# Shaping an antibody against PriB

A lone tryptophan sits among the strands and arginines that form the binding site on PriB, a replication restart protein from Escherichia coli. The binder is an antibody Fv, made of a heavy and a light variable domain.

Target sequence: TNRLVLSGTVCRAPLRKVSPSGIPHCQFVLEHRSVQEEAGFHRQAWCQMPVIVSGHENQAITHSITVGSRITVQGFISCHKAKNGLSKMVLHAEQIELIDSGD

Starting design: VH: QVQLQQSGPRLVRPSQTLSLTCAISGDSKSKKVKIYSWIRQSPSRGLEWLGRTLSTKSLDDDYAVSVKSRITVNPDTSRNQFTLQLNSVTPEDTALYYCAREKIRGNEIIPAFDYWGQGTLVTVSS VL: QSALTQPASVSGSPGQSITISCTGTSSDVGGSSLVSWYQQHPDKAPKVLLYEIRRRPSGVSSRFSGSKSGNTASLTISGLQAEDQADYHCSSTTSNFEDVFGGGTKLTVL

The two are predicted to dock like this:
């Protein structure tokens, strides 16, 4: 099983591309910070997770996403090779829910 | 209504330890963990975040790199307060010191200081 | 030296709109949603105006708005009023999990 659910705030403007095969993609970064329980203590958890939304069916909701949007993303994770040659983990979005569009 | 009340000395000599206390009232006895920070302000450096602590025991320290070797921030849940200790002070540590609370939504940390203490002006001088 | 760059001062007349900038790097303002703005009147503690780039806490006027583009965050005050005369500070969380502040901007209402 490869299933991740993450809520957070979009910290970079979505970037849109169309692959050579004609598939639309939308990329952004989801920032998460929380307090978690671990080993009977508390710990702060923080990450900036790259997210990609691929395919025609999923693009409509991405037009509602801007910097500062709060969302929940469900999907799977996979490593991608970045331009600098290093691997980075990306969350491939299967479902997106807007939590809070504003104040 | 949340209130943060600071106490501690106003004059500290070089090489000594600066100790300040922040007492919290009005932050209901909710079982949620709270996050508190120390921030200082000086004319030359402006506002400067020093470190944070959880209201309960934490697995991690979270201190600014600039002071990490000299600072300790500890909660005291029995007295509903937390403390700052800054060792080996110099005149460059002269500043107005504030304690502050970070905003939380559920278990999510919102990095904004929504409540501040009244400030304590600390002078480091012989 | 402050980690984030703000103009030292700005001024405006009552009723006008003004904007205060806060410029960092891709390791802070540019890469983080954790950007806040604080208002500080003389001899008072700072008061949060905006958090998470553009969100207003309860009790903060809708005249205050925020945005971010690239490595620059902006605070806009519309309908400027005399009581807006204060210092304004921006902050951001860095990629190393530290909080950093701008140098502050003194707003004068003419």

All structures and binding effects here come from computation, not measurement. Binder residues are marked heavy or light, and all others belong to PriB. Numbering is sequential along each chain. Each mutant is built on the current lead, initially the starting design, and compared with it.

## 1. Heavy R52W and I109D

Heavy Arg52 lies near the like-charged Arg33. Heavy Ile109 shares a backbone hydrogen bond with Arg33 and rests against it, Ser34, Val35 and Gln44. Do these mutations strengthen the binder's hold?

No, predicted binding stays roughly where it was. Heavy Trp52 meets Gln44, while heavy Asp109 gives up the packing and bonds to the Val35 backbone. Relief from repulsion may offset that loss.

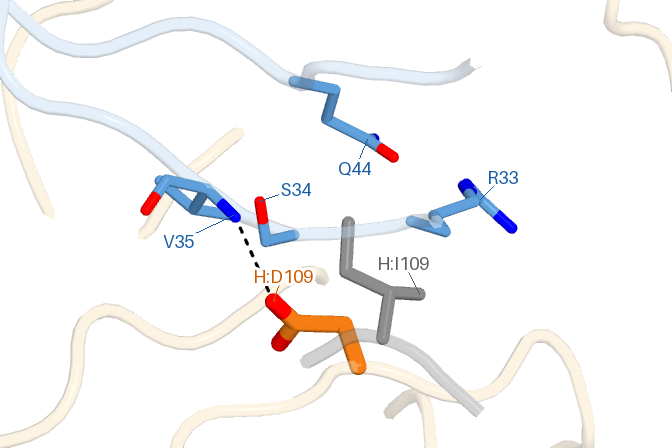
Heavy I109D beside Arg33, Ser34, Val35 and Gln44, with the old side chain gray, the new one orange and target residues blue. These views use one predicted model apiece and draw its polar contacts as dashes; the text follows the consensus of the predictions, so the two can differ.

## 2. Light S32Q and L34S

Light Ser32 hydrogen-bonds to Glu31, and light Leu34 lies against Glu31 and Trp46. Does this pair improve binding?

No, it is predicted to be roughly neutral. Light Gln32 bonds to Gln48 instead, and the smaller light Ser34 only grazes Glu31. Neither original side chain seems essential.

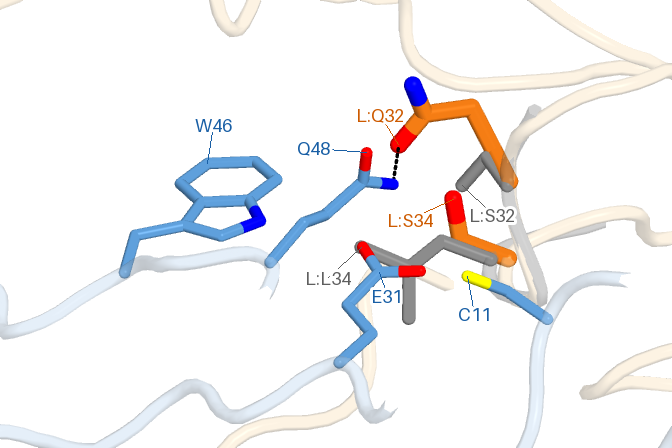
Light S32Q and L34S with Cys11, Glu31, Trp46 and Gln48.

## 3. Light R54H

Light Arg54, in CDR-L2, bonds to the Val67 backbone and rests on Gly68. What does histidine do to the interaction?

Nothing notable; the modelled interaction holds. Light His54 loses the bond but still covers Gly68, suggesting that the bond contributes little.

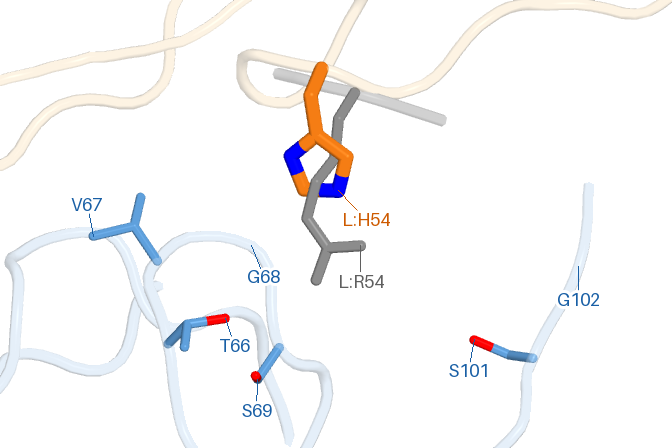
Light R54H near Thr66, Val67, Gly68 and Ser69.

## 4. Light S33K and I53L

Light Ser33 touches Thr9 and Cys11 and hydrogen-bonds to Glu31, while light Ile53 contacts Val67. True or false: these mutations change binding very little.

True, by prediction. Light Lys33 bonds to Gln48 and the Cys11 backbone but brings positive charge near Arg12, and light Leu53 scarcely reaches Val67. Gains and losses may cancel.

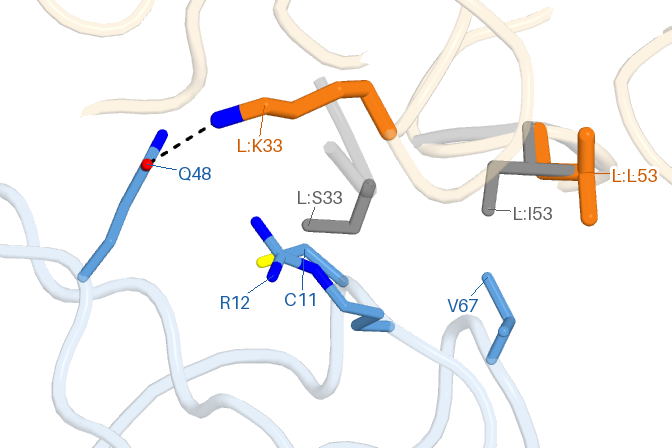
Light S33K and I53L with Cys11, Arg12, Gln48 and Val67, the old binder overlaid on the new pose.

## 5. Heavy I109R with light R55S and F97I

Heavy Ile109 lies along Arg33 to Val35, light Arg55 contacts Arg70 and bonds to the Gly68 backbone, and light Phe97 meets Trp46. Is this mutant a better binder than the current lead?

No, the prediction is that it is probably poorer. Heavy Arg109 bonds to Gln44 but puts like charge beside Arg33. Light Ser55 has no lasting contact, and light Ile97 leaves Trp46. Any of these could be costly.

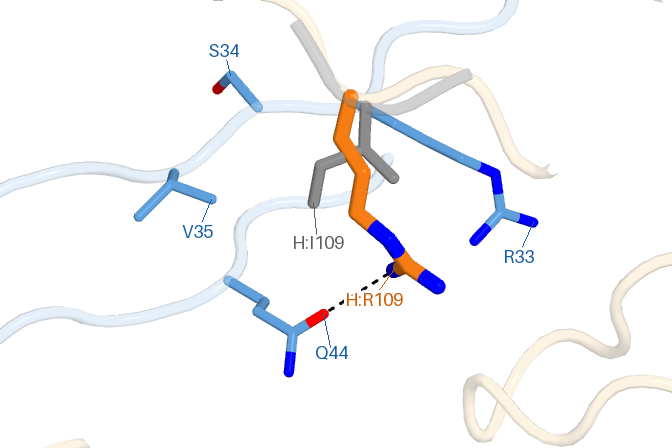
Heavy I109R with Arg33, Ser34, Val35 and Gln44.

## 6. Heavy L54M and L59Y with light R55Q

In CDR-H2, heavy Leu54 touches Val35 and His42, and heavy Leu59 touches Glu38, Phe41 and Arg43. Light Arg55 spans Gly68 and Arg70. Briefly: these mutations and binding?

No appreciable effect is predicted. Heavy Met54 trades His42 for Gln44, heavy Tyr59 adds hydrogen bonds to Glu38, and light Gln55 trades Arg70 for Ser101. The new polar bonds may merely replace bonds to water.

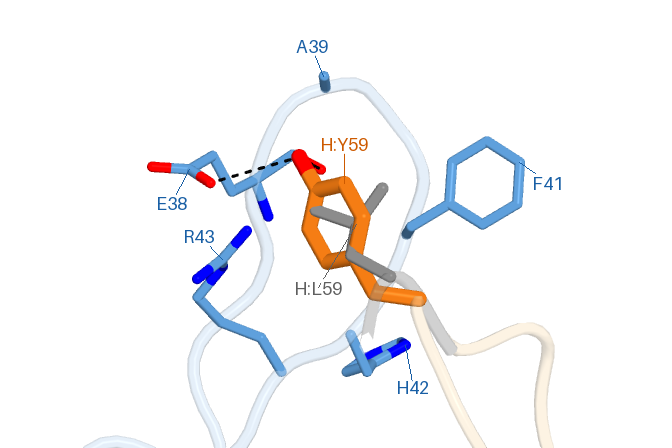
Heavy L59Y with Glu38, Phe41, His42 and Arg43.

## 7. Heavy R52T with light F97Y

Heavy Arg52 sits near Arg33, and light Phe97, in CDR-L3, leans on Trp46. Do these mutations strengthen the hold on PriB?

No, computed binding stays about level. Light Tyr97 preserves the aromatic contact, while heavy Thr52 just brushes Gln44. Removing the positive charge there again seems insufficient.

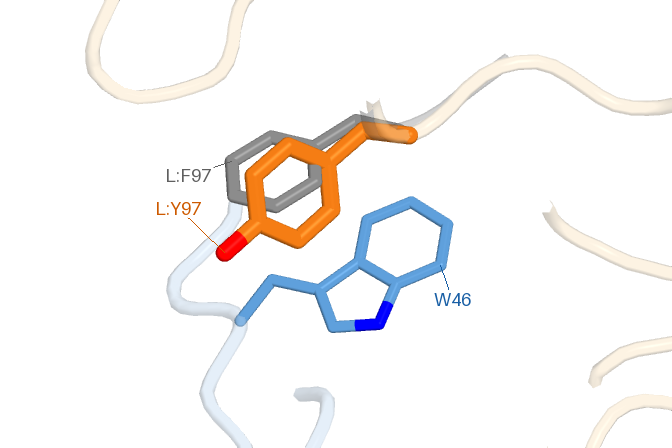
Light F97Y beside Trp46.

## 8. Light R54I

Light Arg54 reaches Gly68 and the Val67 backbone. Does isoleucine improve binding?

No, it is roughly neutral in the model. Light Ile54 keeps the Gly68 contact, although its side chain cannot hydrogen-bond. As with histidine, packing appears to be enough.

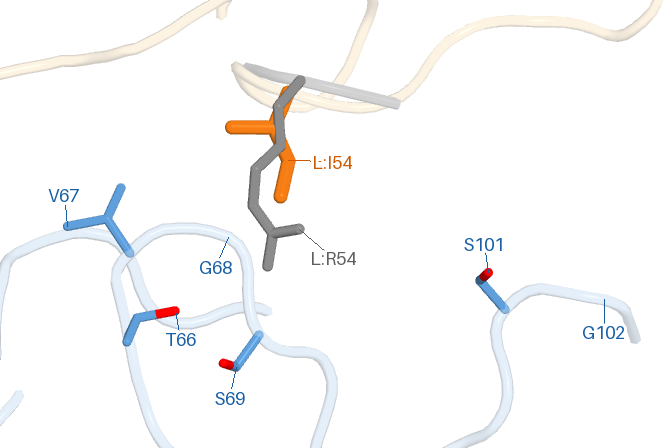
Light R54I near Thr66, Val67, Gly68 and Ser69.

## 9. Heavy L54N and R105Q with light T94F

Heavy Leu54 covers Val35 and His42, heavy Arg105 lies against Arg70 despite their like charges, and light Thr94 grazes Trp46. What do these mutations do to the interaction?

They are predicted to loosen it. Heavy Asn54 and heavy Gln105 make only faint contact with His42 and Arg70, respectively, and light Phe94 still only grazes Trp46. Lost packing may outweigh any relief from repulsion.

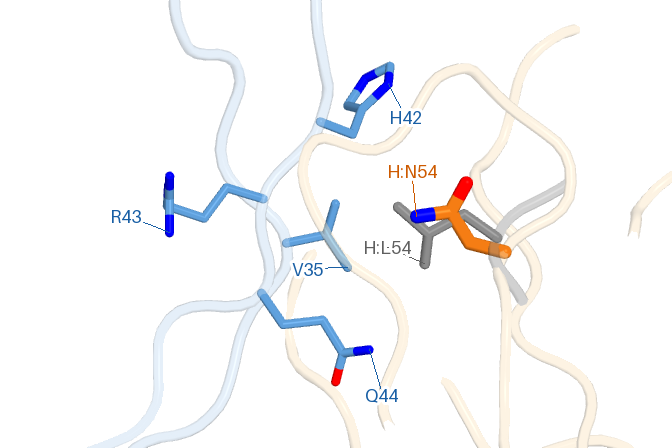
Heavy L54N with Val35, His42, Arg43 and Gln44.

## 10. Heavy L54T and I109Y

Heavy Leu54 touches Val35 and His42, and heavy Ile109 covers Arg33 to Val35 and Gln44. True or false: this pair changes binding very little.

True, as computed. Heavy Thr54 loses steady contact, but heavy Tyr109 retains Ser34, Val35 and the backbone bond to Arg33. The leucine's packing seems dispensable in this combination.

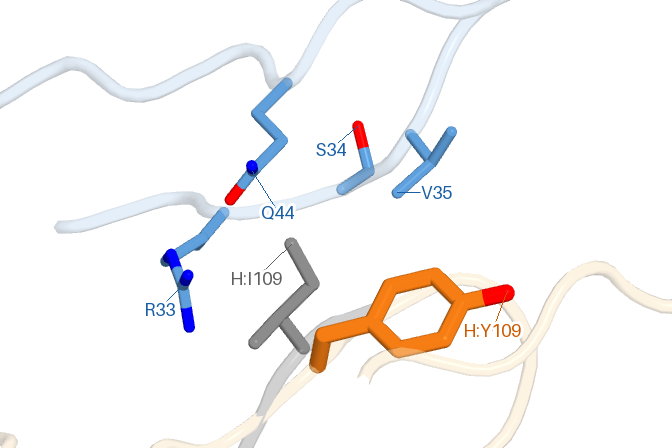
Heavy I109Y with Arg33, Ser34, Val35 and Gln44.

## 11. Light G30W

Light Gly30, in CDR-L1, bonds to Arg12 through its backbone. Is the tryptophan version a better binder than the current lead?

No, they are predicted to be on par. Light Trp30 reaches PriB's Val29, while the backbones of light Asp28 and light Val29 take over Arg12. The loop appears to swap contacts without net benefit.

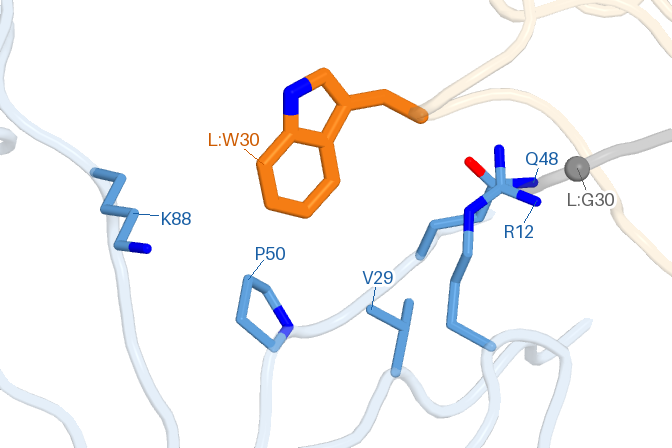
Light G30W with PriB's Arg12, Val29 and Gln48, the old binder overlaid on the new pose.

## 12. Heavy L59W and R105Y with light S32N

Heavy Leu59 contacts Glu38, Phe41 and Arg43, heavy Arg105 meets Arg70, and light Ser32 bonds to Glu31. Briefly: their replacement and binding?

Predicted binding is impaired. Heavy Trp59 bonds to the Glu38 backbone, heavy Tyr105 extends to Ile99, Asp100 and Ser101, and light Asn32 bonds to Arg12 and Gln48. Heavy Asn107 and heavy Glu108 lose bonds, but they do so in neutral mutants too, so the contacts leave this decline unexplained.

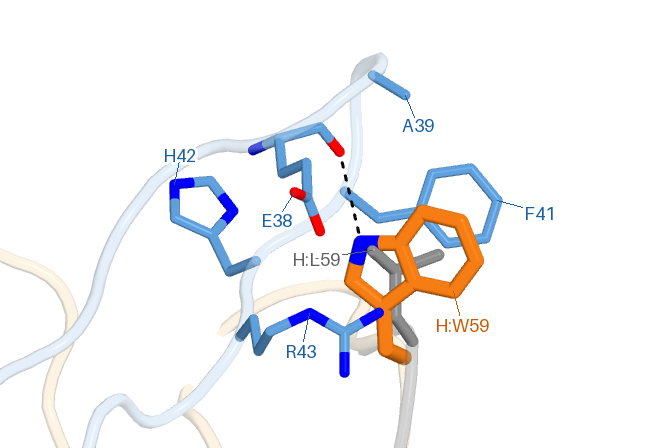
Heavy L59W with Glu38, Phe41, His42 and Arg43.

## 13. Light R55H

Light Arg55, in CDR-L2, bonds to the Gly68 backbone and lies against Arg70. Does histidine strengthen the binder's hold?

Yes, it strengthens predicted binding, and this mutant becomes the current lead. Light His55 keeps both contacts. Being mostly uncharged, it may suit Arg70 better than arginine does. Charge removal alone may not suffice: serine and glutamine, tried alongside other mutations, lose the Arg70 contact and bring no gain.

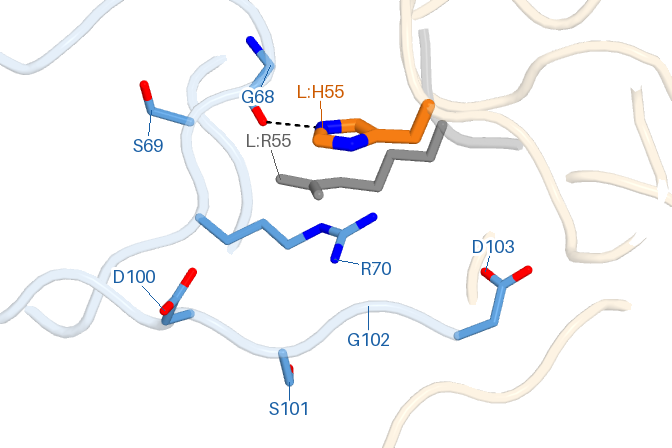
Light R55H with Gly68, Ser69, Arg70 and Ser101.

## 14. Heavy D60M and K103Y

In the current lead, heavy Asp60 forms a salt bridge with Arg43, and heavy Lys103 forms one with PriB's Asp103. Do these mutations improve binding?

No, they are computed to be roughly neutral. Heavy Met60 only skims Arg43, and heavy Tyr103 has no stable contact. The bridges may be worth little once competition from water is counted.

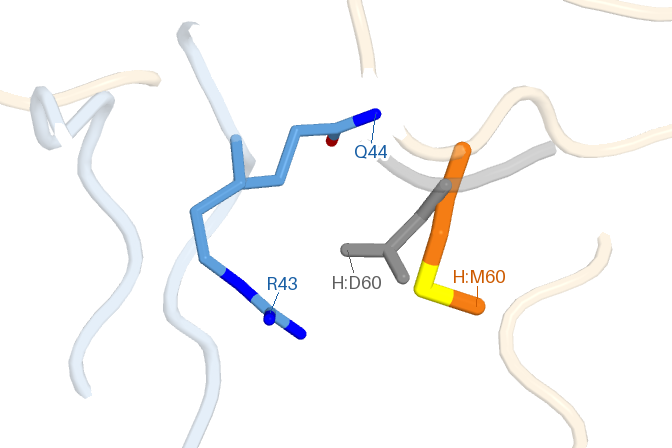
Heavy D60M beside Arg43 and Gln44.

## 15. Heavy K57M and D60W with light G31Q

Heavy Lys57 touches Phe41 and pairs backbones with His42, heavy Asp60 bridges to Arg43, and light Gly31 grazes Cys11. What does this trio do to the interaction?

It loosens the modelled interaction. Heavy Met57 keeps the old contacts, heavy Trp60 shifts to Gln44, and light Gln31 only brushes Cys11 and Arg12. Heavy Ile35 and heavy Leu54 lose Gln44, so the bulky tryptophan may displace them, though its effect is not isolated.

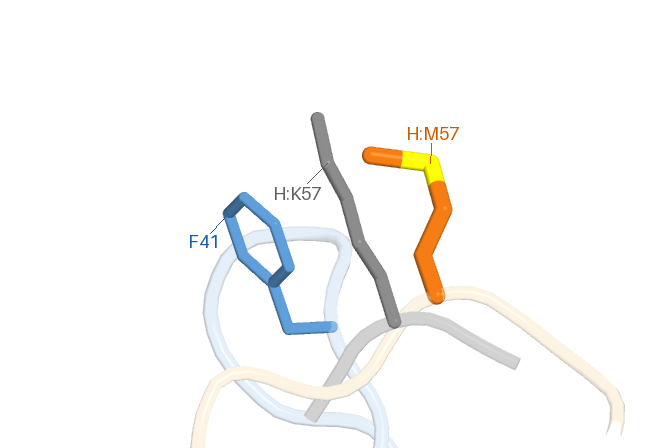
Heavy K57M beside Phe41.

## 16. Light G31D and L34G

Light Gly31 scarcely reaches Cys11, while light Leu34 now rests on Thr9, Cys11 and Glu31. True or false: this pair changes binding very little.

False; predicted binding improves, and both mutations join light R55H in the current lead. Light Asp31 forms a salt bridge with Arg12 and a backbone bond to Gln48. Light Gly34 keeps almost no contact, but light Ser33 regains Thr9 and a backbone bond to Glu31. Charge pairing and a more flexible loop could both contribute.

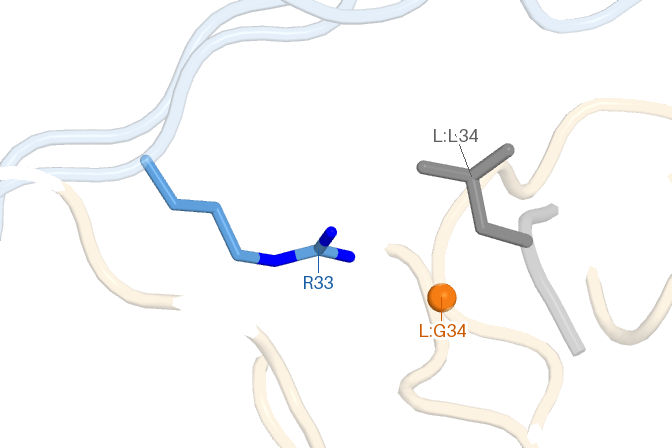
Light L34G with PriB's Arg33, the old binder overlaid on the new pose.

## 17. Heavy T56V and D114F with light R54I

Heavy Thr56 grazes His42, and heavy Asp114 has no steady contact. Light Arg54 covers Gly68 and bonds to Ser69 and the Val67 backbone. Is this version a better binder than the current lead?

Yes, it is predicted to be better, and all three mutations are kept. Heavy Val56 settles against His42, light Ile54 retains Gly68, and heavy Phe114 makes no lasting contact with PriB. The valine's nonpolar packing may help, and light R54I alone is neutral in mutant 8, but no single mutation can take the credit.

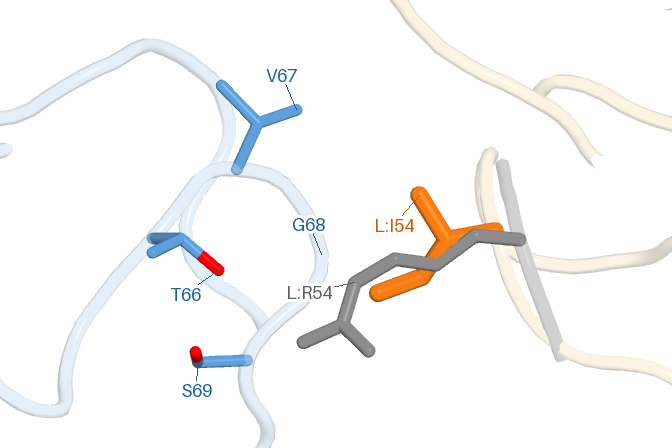
Light R54I with Thr66, Val67, Gly68 and Ser69.

## What PriB wants from a binder

Mutant 17 is the best design, predicted to bind far better than the start. It carries heavy T56V and D114F with light G31D, L34G, R54I and R55H.

Final sequence: VH: QVQLQQSGPRLVRPSQTLSLTCAISGDSKSKKVKIYSWIRQSPSRGLEWLGRTLSVKSLDDDYAVSVKSRITVNPDTSRNQFTLQLNSVTPEDTALYYCAREKIRGNEIIPAFFYWGQGTLVTVSS VL: QSALTQPASVSGSPGQSITISCTGTSSDVGDSSGVSWYQQHPDKAPKVLLYEIIHRPSGVSSRFSGSKSGNTASLTISGLQAEDQADYHCSSTTSNFEDVFGGGTKLTVL

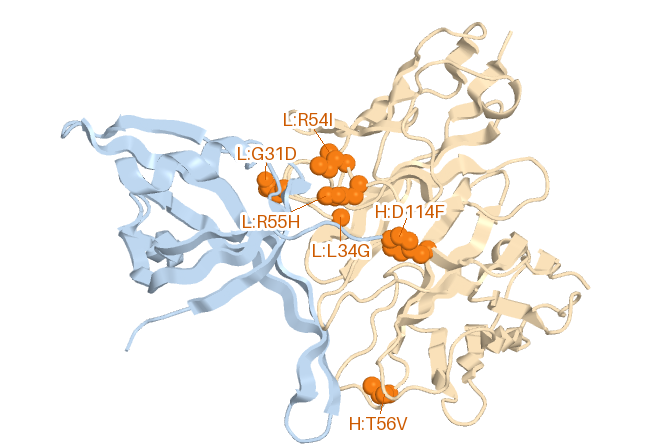
The final complex, with PriB pale blue, the binder pale orange and side chains that differ from the start as orange spheres.

On the heavy chain, the predictions favor nonpolar packing supported by backbone hydrogen bonds. Heavy Val33, Leu54, Val56 and Leu59 gather around PriB's Phe41 to Gln44, while heavy Asn107 and Ile109 pair with the strand from Arg33 to Val35.

On the light chain, they favor side chains suited to PriB's arginines: acidic light Asp31 at Arg12, accompanied by light Gly34, and acidic light Glu52 with mostly neutral light His55 at Arg70. Either phenylalanine or tyrosine at light 97 keeps the Trp46 contact, and light 54 needs no charge to cover Gly68.

The warnings are less certain because they come from combined mutations. The predictions argue against arginine at heavy 109, tryptophan at heavy 59 or 60, and replacing heavy Arg105 merely because it faces a like charge. They favor keeping the packing while improving the charge match, since extra hydrogen bonds alone do not reliably improve predicted binding.